Interviewer: How does a small protein grip a surface where greasy side chains sit among charged ones? Covering the first kind sheds water favorably, while burying the second without a partner is costly. That is the problem on this target, a restriction endonuclease from Bacillaceae, possibly just one domain of it.

The target: MLNDNQNEIQEEIEDMEEVKDPFEVMTEQFNDIRKELAKSIIQKIKKAHWKKLEFIIVELLVAMGYGDGKITGKTNDGGIDGIIKEDKLGLDNIYLQAKRWDNSIGRELVQSFSGALDDMGAKKGVFITTSHFTKNAIEYAERLQSKKIVLIDGETLAKLMIDYDIGVGVKEKFIIKKIDFSYFDEE

The starting minibinder: QDDIDDDEEFVFREYRLIRRRLRRALERAEGDPEKRARIEALEEILFQLFDEYFEELEKEMKRQQQ

Co-folded model of the target and the binder:
């Protein structure tokens, strides 16, 4: 009798040890909401005017460069900040290519873009897609020695739009409070 | 014809909206030359996108006349 109860308690304790803390659960649900919003943004872009994606990227660059100072080469901006700062206002040499597409963007399309840069005498480019780049495409762009090509996939674009309030608005705000320990420590 | 007019209205509208935001950002960057230069560079990109659209439109109209 007592051994059965102790085994049941031990099993409940072990199950409780696997229970996530409330803030962890909230973070996971928040991330899921952001992922669904990002998917919705991409679908809206796919139905918009064909030039909309290019205008979105310029609007995003404005917000990233002149917002709360969150643009560094170390934020998850896909490398956009670095290419702007390094170029030092030779932006007339930066070539943008936007591809609204359901299929992945392979190495061949990125190589074709690199060739277009050569034809224009440009050394810097931004390739934007609503989908994603294959591993081979990413590796190709990273290994270029004579040119810099920034690849922006749909997930990165949508997350940046959410973070910088492009095409989105506030639905709800939640404020999580904590104890003010100094208030209670009157020494 | 009407499709081309609708396209132009969209491009003009987007151009004006983004240009307005850039001009406001430029005013707010008074006293910060590096930030002003970056904003002016973005204005150049915006103009290039706008200009490229009309260059493509002109080429399309020329092909249709032949």
């Amino acid at each position: 009798m007592l051994n059965d109860n102790q085994n049941e308690i031990q099993e409940e304790i072990e199950d409780m040890e696997e229970v996530k803390d409330p803030f962890e659960v909230m973070t996971e649900q928040f991330n899921d909401i952001r992922k669904e919003l990002a998917k919705s943004i991409i679908q809206k872009i796919k139905k918009a005017h064909w030039k909309k994606l290019e205008f979105i990227i310029v609007e995003l660059l404005v917000a990233m460069g002149y917002g709360d100072g969150k643009i560094t080469g170390k934020t998850n901006d896909g490398g956009i900040d670095g290419i702007i700062k390094e170029d030092k206002l030779g932006l007339d040499n930066i070539y943008l290519q936007a591809k609204r597409w359901d299929n992945s963007i392979g190495r061949e399309l990125v190589q074709s873009f690199s060739g277009a840069l050569d034809d224009m005498g440009a050394k810097k480019g931004v390739f934007i897609t609503t989908s994603h780049f294959t591993k081979n495409a990413i590796e190709y762009a990273e290994r270029l020695q004579s040119k810099k090509i920034v690849l922006i996939d749909g997930e990165t674009l949508a997350k940046l739009m959410i973070d910088y309030d492009i095409g989105v608005g506030v639905k709800e705000k939640f404020i999580i409070k904590k104890i003010d320990f100094s208030y209670f420590d009157e020494e | 014809q009407d499709d081309i007019d609708d396209d132009e209205e969209f491009v003009f509208r987007e151009y004006r909206l983004i240009r307005r935001r850039l001009r406001r950002a430029l005013e707010r960057a008074e006293g910060d030359p590096e930030k002003r230069a970056r904003i002016e560079a973005l204005e150049e990109i915006l103009f290039q996108l706008f200009d490229e659209y009309f260059e493509e439109l002109e080429k399309e109209m020329k092909r249709q006349q032949q």

Designer: Every structure and change in binding here is a computational prediction, not an observation. The binder has two helices and starts without a reliable placement on the target. It is the current lead, which each round mutates and is compared with, until a variant improves on it.

Interviewer: Round one changes the binder by Phe10→Asn + Arg21→Tyr + Ile45→Tyr. What happens?

Designer: Predicted affinity decreases. Helix 1 loses a ring at one site and gains one at another, while helix 2 takes on bulk. Neither version docks convincingly, so contacts cannot explain it.

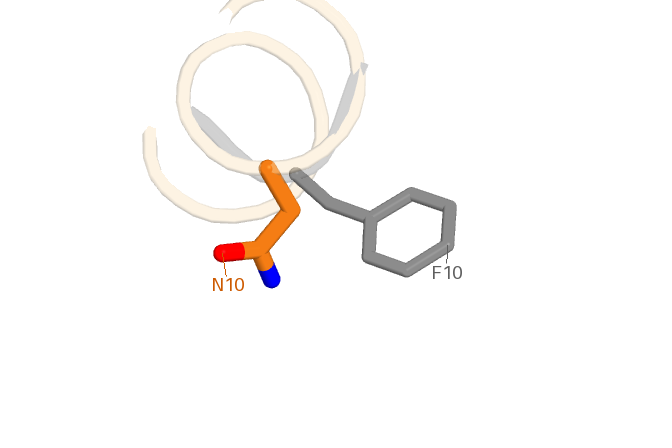
Phe10→Asn is shown with the old side chain gray and the new one orange; target residues, blue in close-ups, are too distant to appear. Here and below, any dashes link polar atoms that lie close in one sampled model; the text follows the consensus of the predictions, so the two can differ.

Interviewer: What about Lys35→Met + Ala41→Ser?

Designer: That is expected to be a weaker binder. Helix 2 loses a charge and gains a hydroxyl, but there is no dependable interface to interpret.

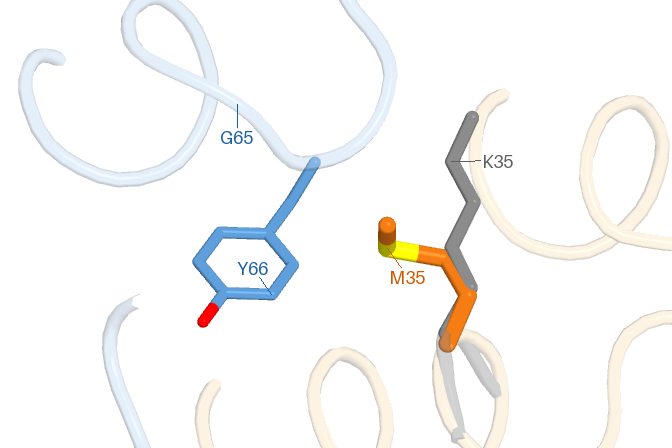
Lys35→Met is shown with target Gly65 and Tyr66.

Interviewer: And Phe10→Glu alone?

Designer: Predicted affinity falls. An acid replaces an aromatic ring on helix 1, though with placement still uncertain I cannot say what either touches.

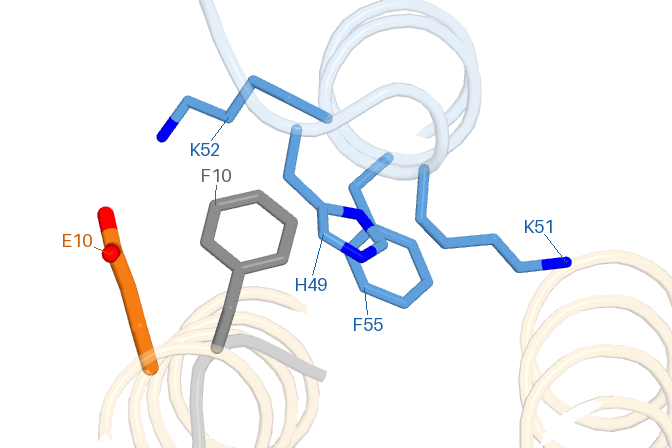
Phe10→Glu appears with target His49, Lys51, Lys52 and Phe55.

Interviewer: Next comes Asp7→Glu + Tyr15→Leu.

Designer: Weaker binding is expected. On helix 1, an acid lengthens and an aromatic side chain becomes aliphatic. The docking stays unresolved, and so does the cause.

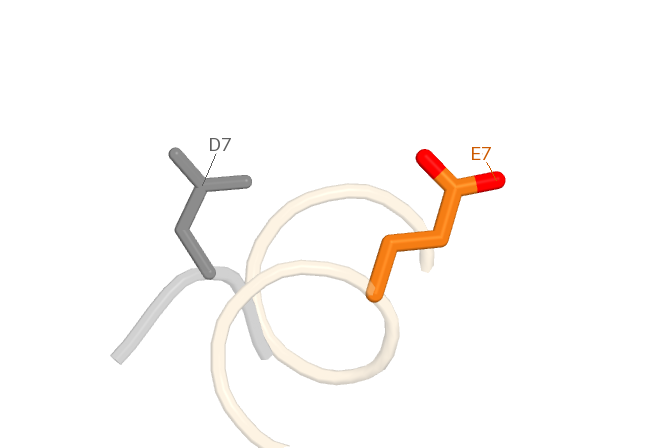
Asp7→Glu is shown with no target residue near enough to draw.

Interviewer: How does Phe10→Glu + Lys35→Arg + Ile39→Leu fare?

Designer: It lowers predicted affinity. Two conservative swaps on helix 2 accompany the glutamate, again without a trustworthy placement. The starting design remains the current lead.

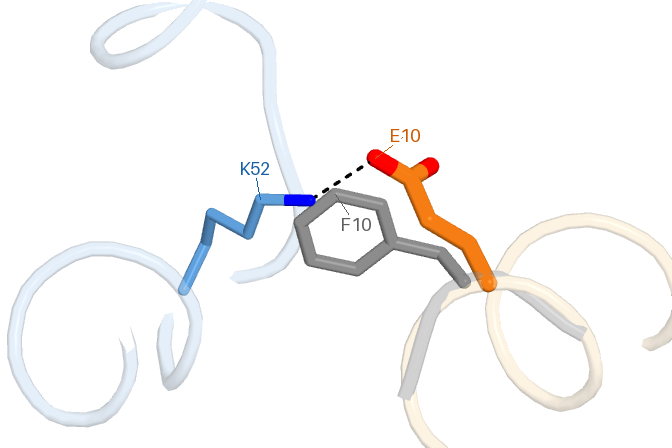
Phe10→Glu is drawn with target Lys52.

Interviewer: What does Glu34→Ala + Leu49→Ile do?

Designer: Predicted affinity increases greatly, and this becomes the current lead. The binder now has a defined position. On helix 2, Ile49 rests against target Glu54, Phe55 and Leu96, while Ala34 only grazes target Lys88. Isoleucine branches closer to the backbone than leucine and may fit that largely hydrophobic patch better, but removing the acid could matter too. The pair shares the credit.

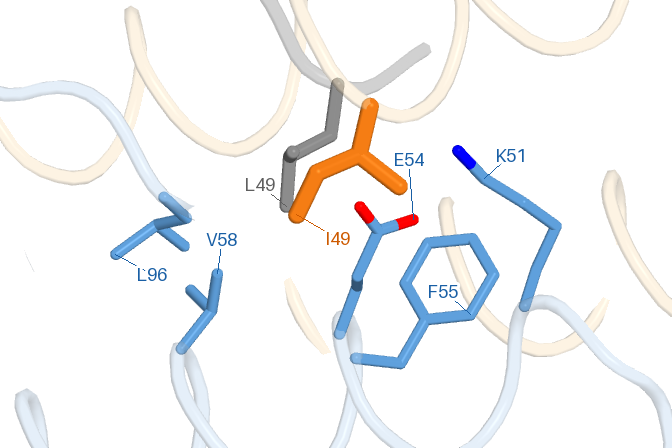
Leu49→Ile is shown among target Lys51, Glu54, Phe55, Val58 and Leu96.

Interviewer: From there, Leu22→Glu + Lys35→Asp + Ala37→Leu?

Designer: A much weaker binder is expected, and the defined placement is lost. In the current lead, Leu22 meets target Val62, Lys35 lies against target Tyr66, and Ala37 touches target Leu89. Acids probably suit the first two surfaces poorly, and leucine may crowd the third, but the effects cannot be separated.

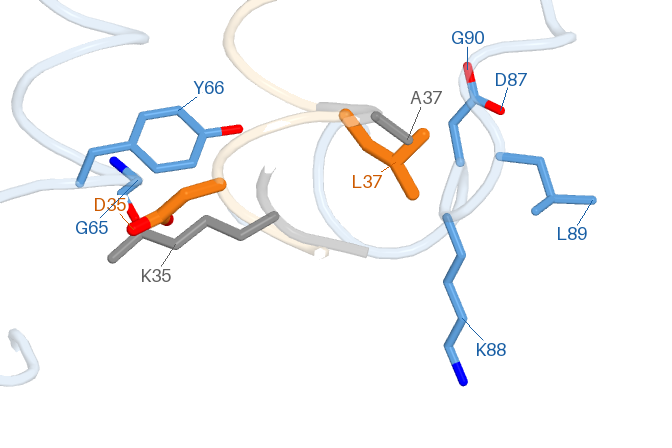
Lys35→Asp + Ala37→Leu is overlaid on the earlier pose, with target Gly65, Tyr66 and Asp87 through Gly90.

Interviewer: And Arg21→Ile + Ala37→Tyr?

Designer: Predicted affinity drops sharply, and the docking becomes uncertain. Isoleucine cannot keep the salt bridge from binder Arg21 to target Glu59. Tyrosine also brings a large ring where a small alanine meets the target loop at Leu89. Either could be responsible.

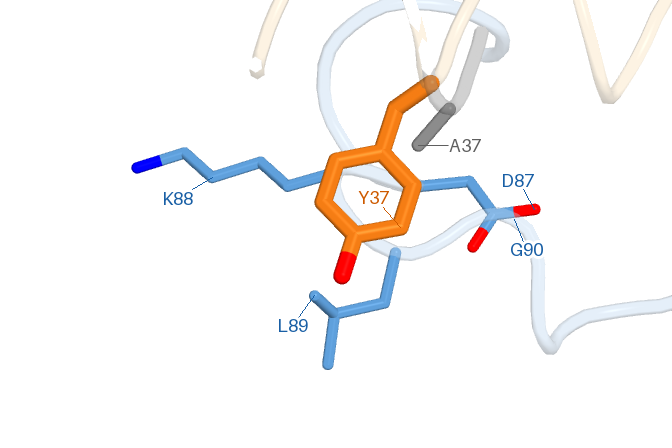
Ala37→Tyr is overlaid on the earlier pose beside target Asp87, Lys88, Leu89 and Gly90.

Interviewer: What comes of Ile45→Leu?

Designer: It is expected to be a stronger binder, and the mutation is carried forward. On helix 2, Ile45 contacts target Ile94 and Leu96, whereas Leu45 reaches Val58, Ile94 and Tyr95. The two side chains are isomers, so the likely explanation is shape: leucine seems to span better from the target helix bearing Val58 to the segment around Ile94.

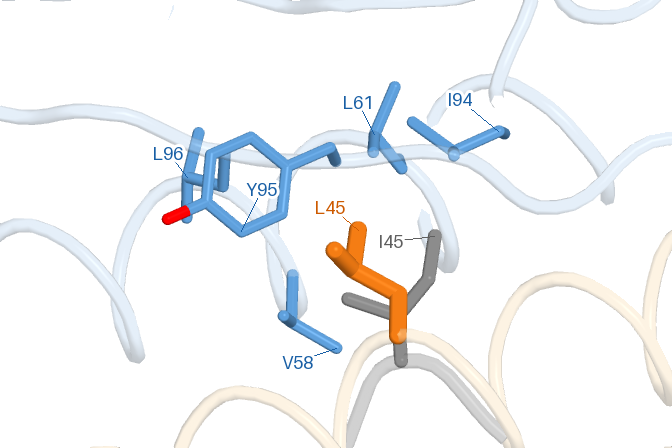
Ile45→Leu is shown with target Val58, Leu61, Ile94, Tyr95 and Leu96.

Interviewer: Then Leu22→Ile + Tyr53→Gln?

Designer: There is a large decrease in predicted affinity, with no reliable docking left. Binder Tyr53 lies against target Trp50 and Lys51, and glutamine lacks its broad aromatic face. Altered branching at binder position 22 might also spoil the fit to target Val62, so neither takes the blame alone.

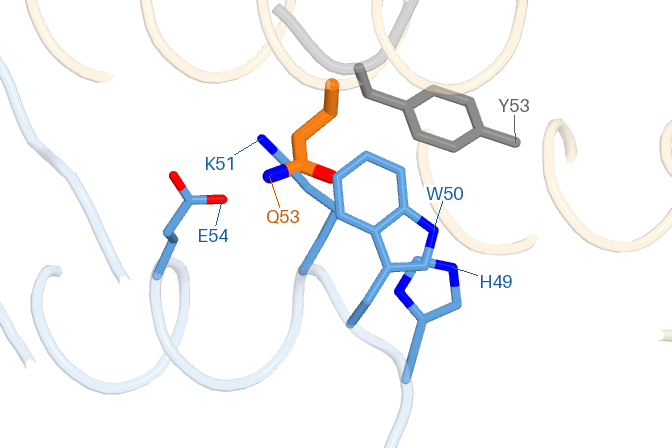
Tyr53→Gln is overlaid on the earlier pose with target His49, Trp50, Lys51 and Glu54.

Interviewer: How about Leu17→Arg + Arg38→Phe + Gln48→Arg?

Designer: This is expected to be a far stronger binder, and all three mutations enter the current lead. Binder Leu17 has no persistent partner, but Arg17 forms a salt bridge with target Glu59, despite sitting near the target's positive Lys52. Where Arg38 touches target Ile84, Phe38 nestles among Leu61, Ile83, Ile84 and Ile94. Arg48 keeps the glutamine's contact with target Tyr95 and adds a hydrogen bond to the backbone of target Ile94.

A nonpolar ring plausibly suits that aliphatic cluster better than a charge does, and the long arginines can reach polar partners nearby. No variant isolates their shares.

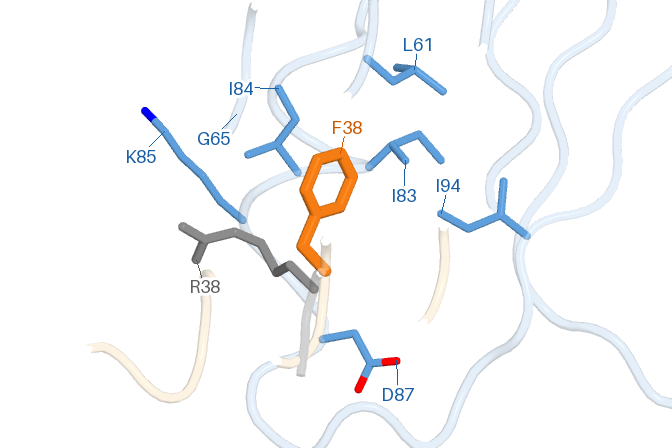
Arg38→Phe is shown with target residues including Leu61, Ile83, Ile84 and Ile94.

Interviewer: What does Phe10→Glu do in this setting?

Designer: Predicted affinity decreases. Phe10 lies against target His49, Lys52 and Phe55. Glu10 still touches His49 and forms a salt bridge with Lys52, but loses Phe55, and the binder shifts. Binder Val11 and Glu14 gain contacts with target His49, Phe38 reaches target Gly67, and Arg17 escapes target Lys52. Meanwhile, binder Asp7 loses its hydrogen bond to His49, and Lys35 leaves target Tyr66. I infer that the new interactions do not repay the lost aromatic packing and the rearrangement.

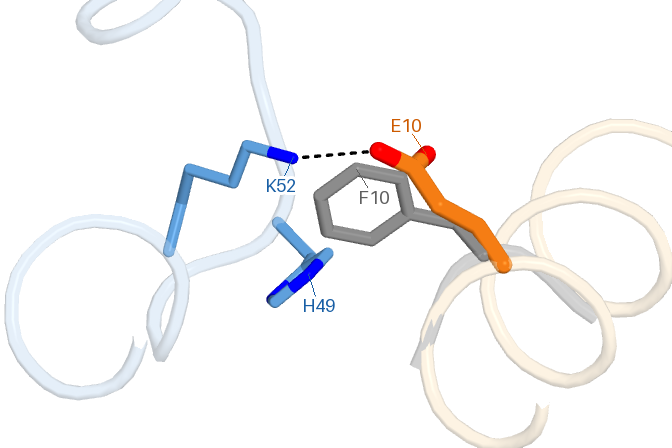
Phe10→Glu appears with target His49 and Lys52, the old binder overlaid on the new pose.

Interviewer: And Phe47→Asn + Phe50→Tyr + Tyr53→Leu?

Designer: Binding is expected to be much weaker. Contacts explain little: Leu53 touches target His49, Trp50 and Lys51 just as Tyr53 does, though binder Asp7 stops packing against His49. Binder positions 47 and 50 have no lasting target contact before or after. Their phenylalanines might support the binder's own fold, or leucine might cover the target less fully than tyrosine.

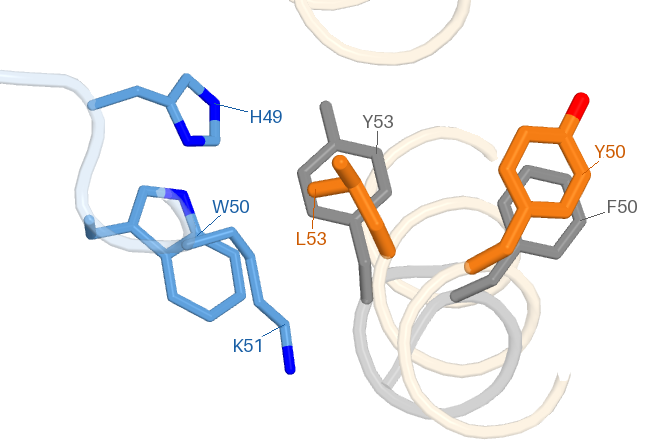
Tyr53→Leu + Phe50→Tyr is drawn with target His49, Trp50 and Lys51.

Interviewer: What about Tyr53→Leu + Phe54→Met?

Designer: Predicted affinity falls steeply, and the binder can no longer be placed with confidence. The ring against target His49, Trp50 and Lys51 is removed again, which makes it a suspect. Binder Phe54 has no consistent target partner, but replacing it could act indirectly.

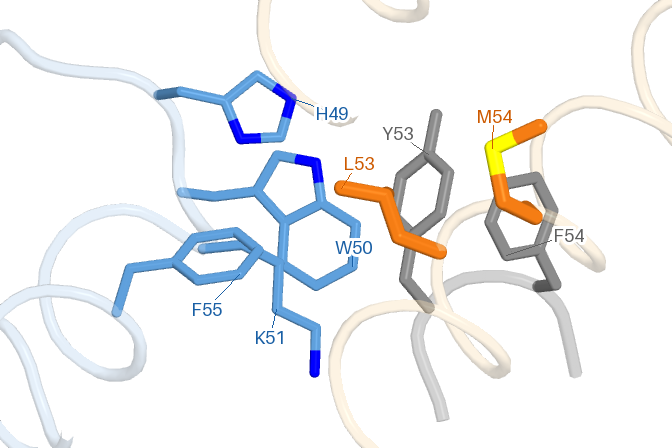
Tyr53→Leu + Phe54→Met is shown with target His49, Trp50, Lys51 and Phe55.

Interviewer: How does Asp2→Glu + Arg21→Lys + Lys35→Met turn out?

Designer: Predicted affinity is essentially unchanged, so the current lead stays. Neither acid at binder position 2 engages the target steadily. Lys21 retains the salt bridge to target Glu59 without arginine's packing, and Met35 keeps target Tyr66 while adding Gly65. Elsewhere, binder Arg28 gains a salt bridge to target Asp68, while Phe38, Leu45 and Arg48 lose contact with target Ile83, Ile94 and Tyr95, respectively. The gains and losses may cancel.

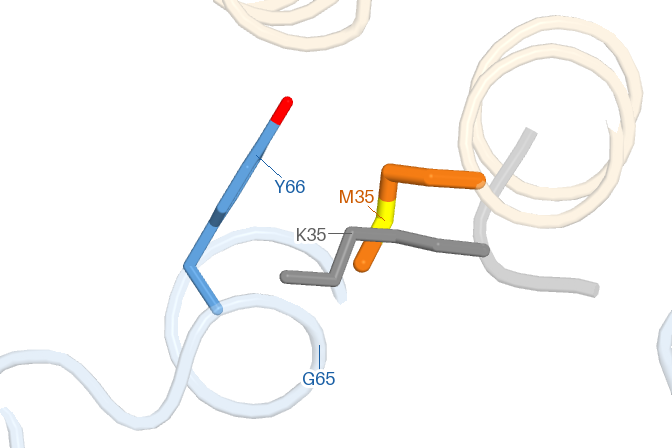
Lys35→Met appears beside target Gly65 and Tyr66.

Interviewer: Which design is best overall?

Designer: The one from round eleven, carrying Leu17→Arg + Glu34→Ala + Arg38→Phe + Ile45→Leu + Gln48→Arg + Leu49→Ile. It has a confidently modelled interface and is expected to be a far stronger binder than the start.

Its sequence: QDDIDDDEEFVFREYRRIRRRLRRALERAEGDPAKRAFIEALEELLFRIFDEYFEELEKEMKRQQQ

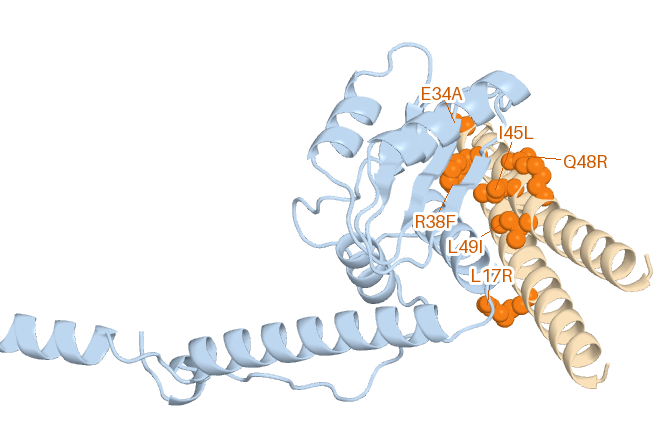
The whole final complex shows the target in pale blue and the binder in pale orange, with side chains that differ from the start as orange spheres.

Interviewer: So what does this target want from a binder?

Designer: The predictions favor a closely fitted hydrophobic center. On helix 2, that means aromatic Phe38 against the target's Leu61 and isoleucine cluster, Leu45 between target Val58 and Ile94, and Ile49 against target Phe55. Binder Ile18, Leu22, Leu42 and Leu46 extend the cover along the target helix from Phe55 to Val62. Aromatic rings at binder positions 10 and 53 are favored around target His49 through Lys52, with the cleaner evidence at 10.

Around that center, they favor matched polar partners: positive side chains at binder positions 17 and 21 for target Glu59, binder Glu14 and Glu52 for target Lys52 and Lys51, and a hydrogen bond donor at binder position 48 for the target backbone.

They argue against trading binder Phe10 for an acid, even to gain a salt bridge. More tentatively, because these mutations come in groups, they disfavor bulk at binder position 37, acids at 22 and 35, and removing the ring at 53.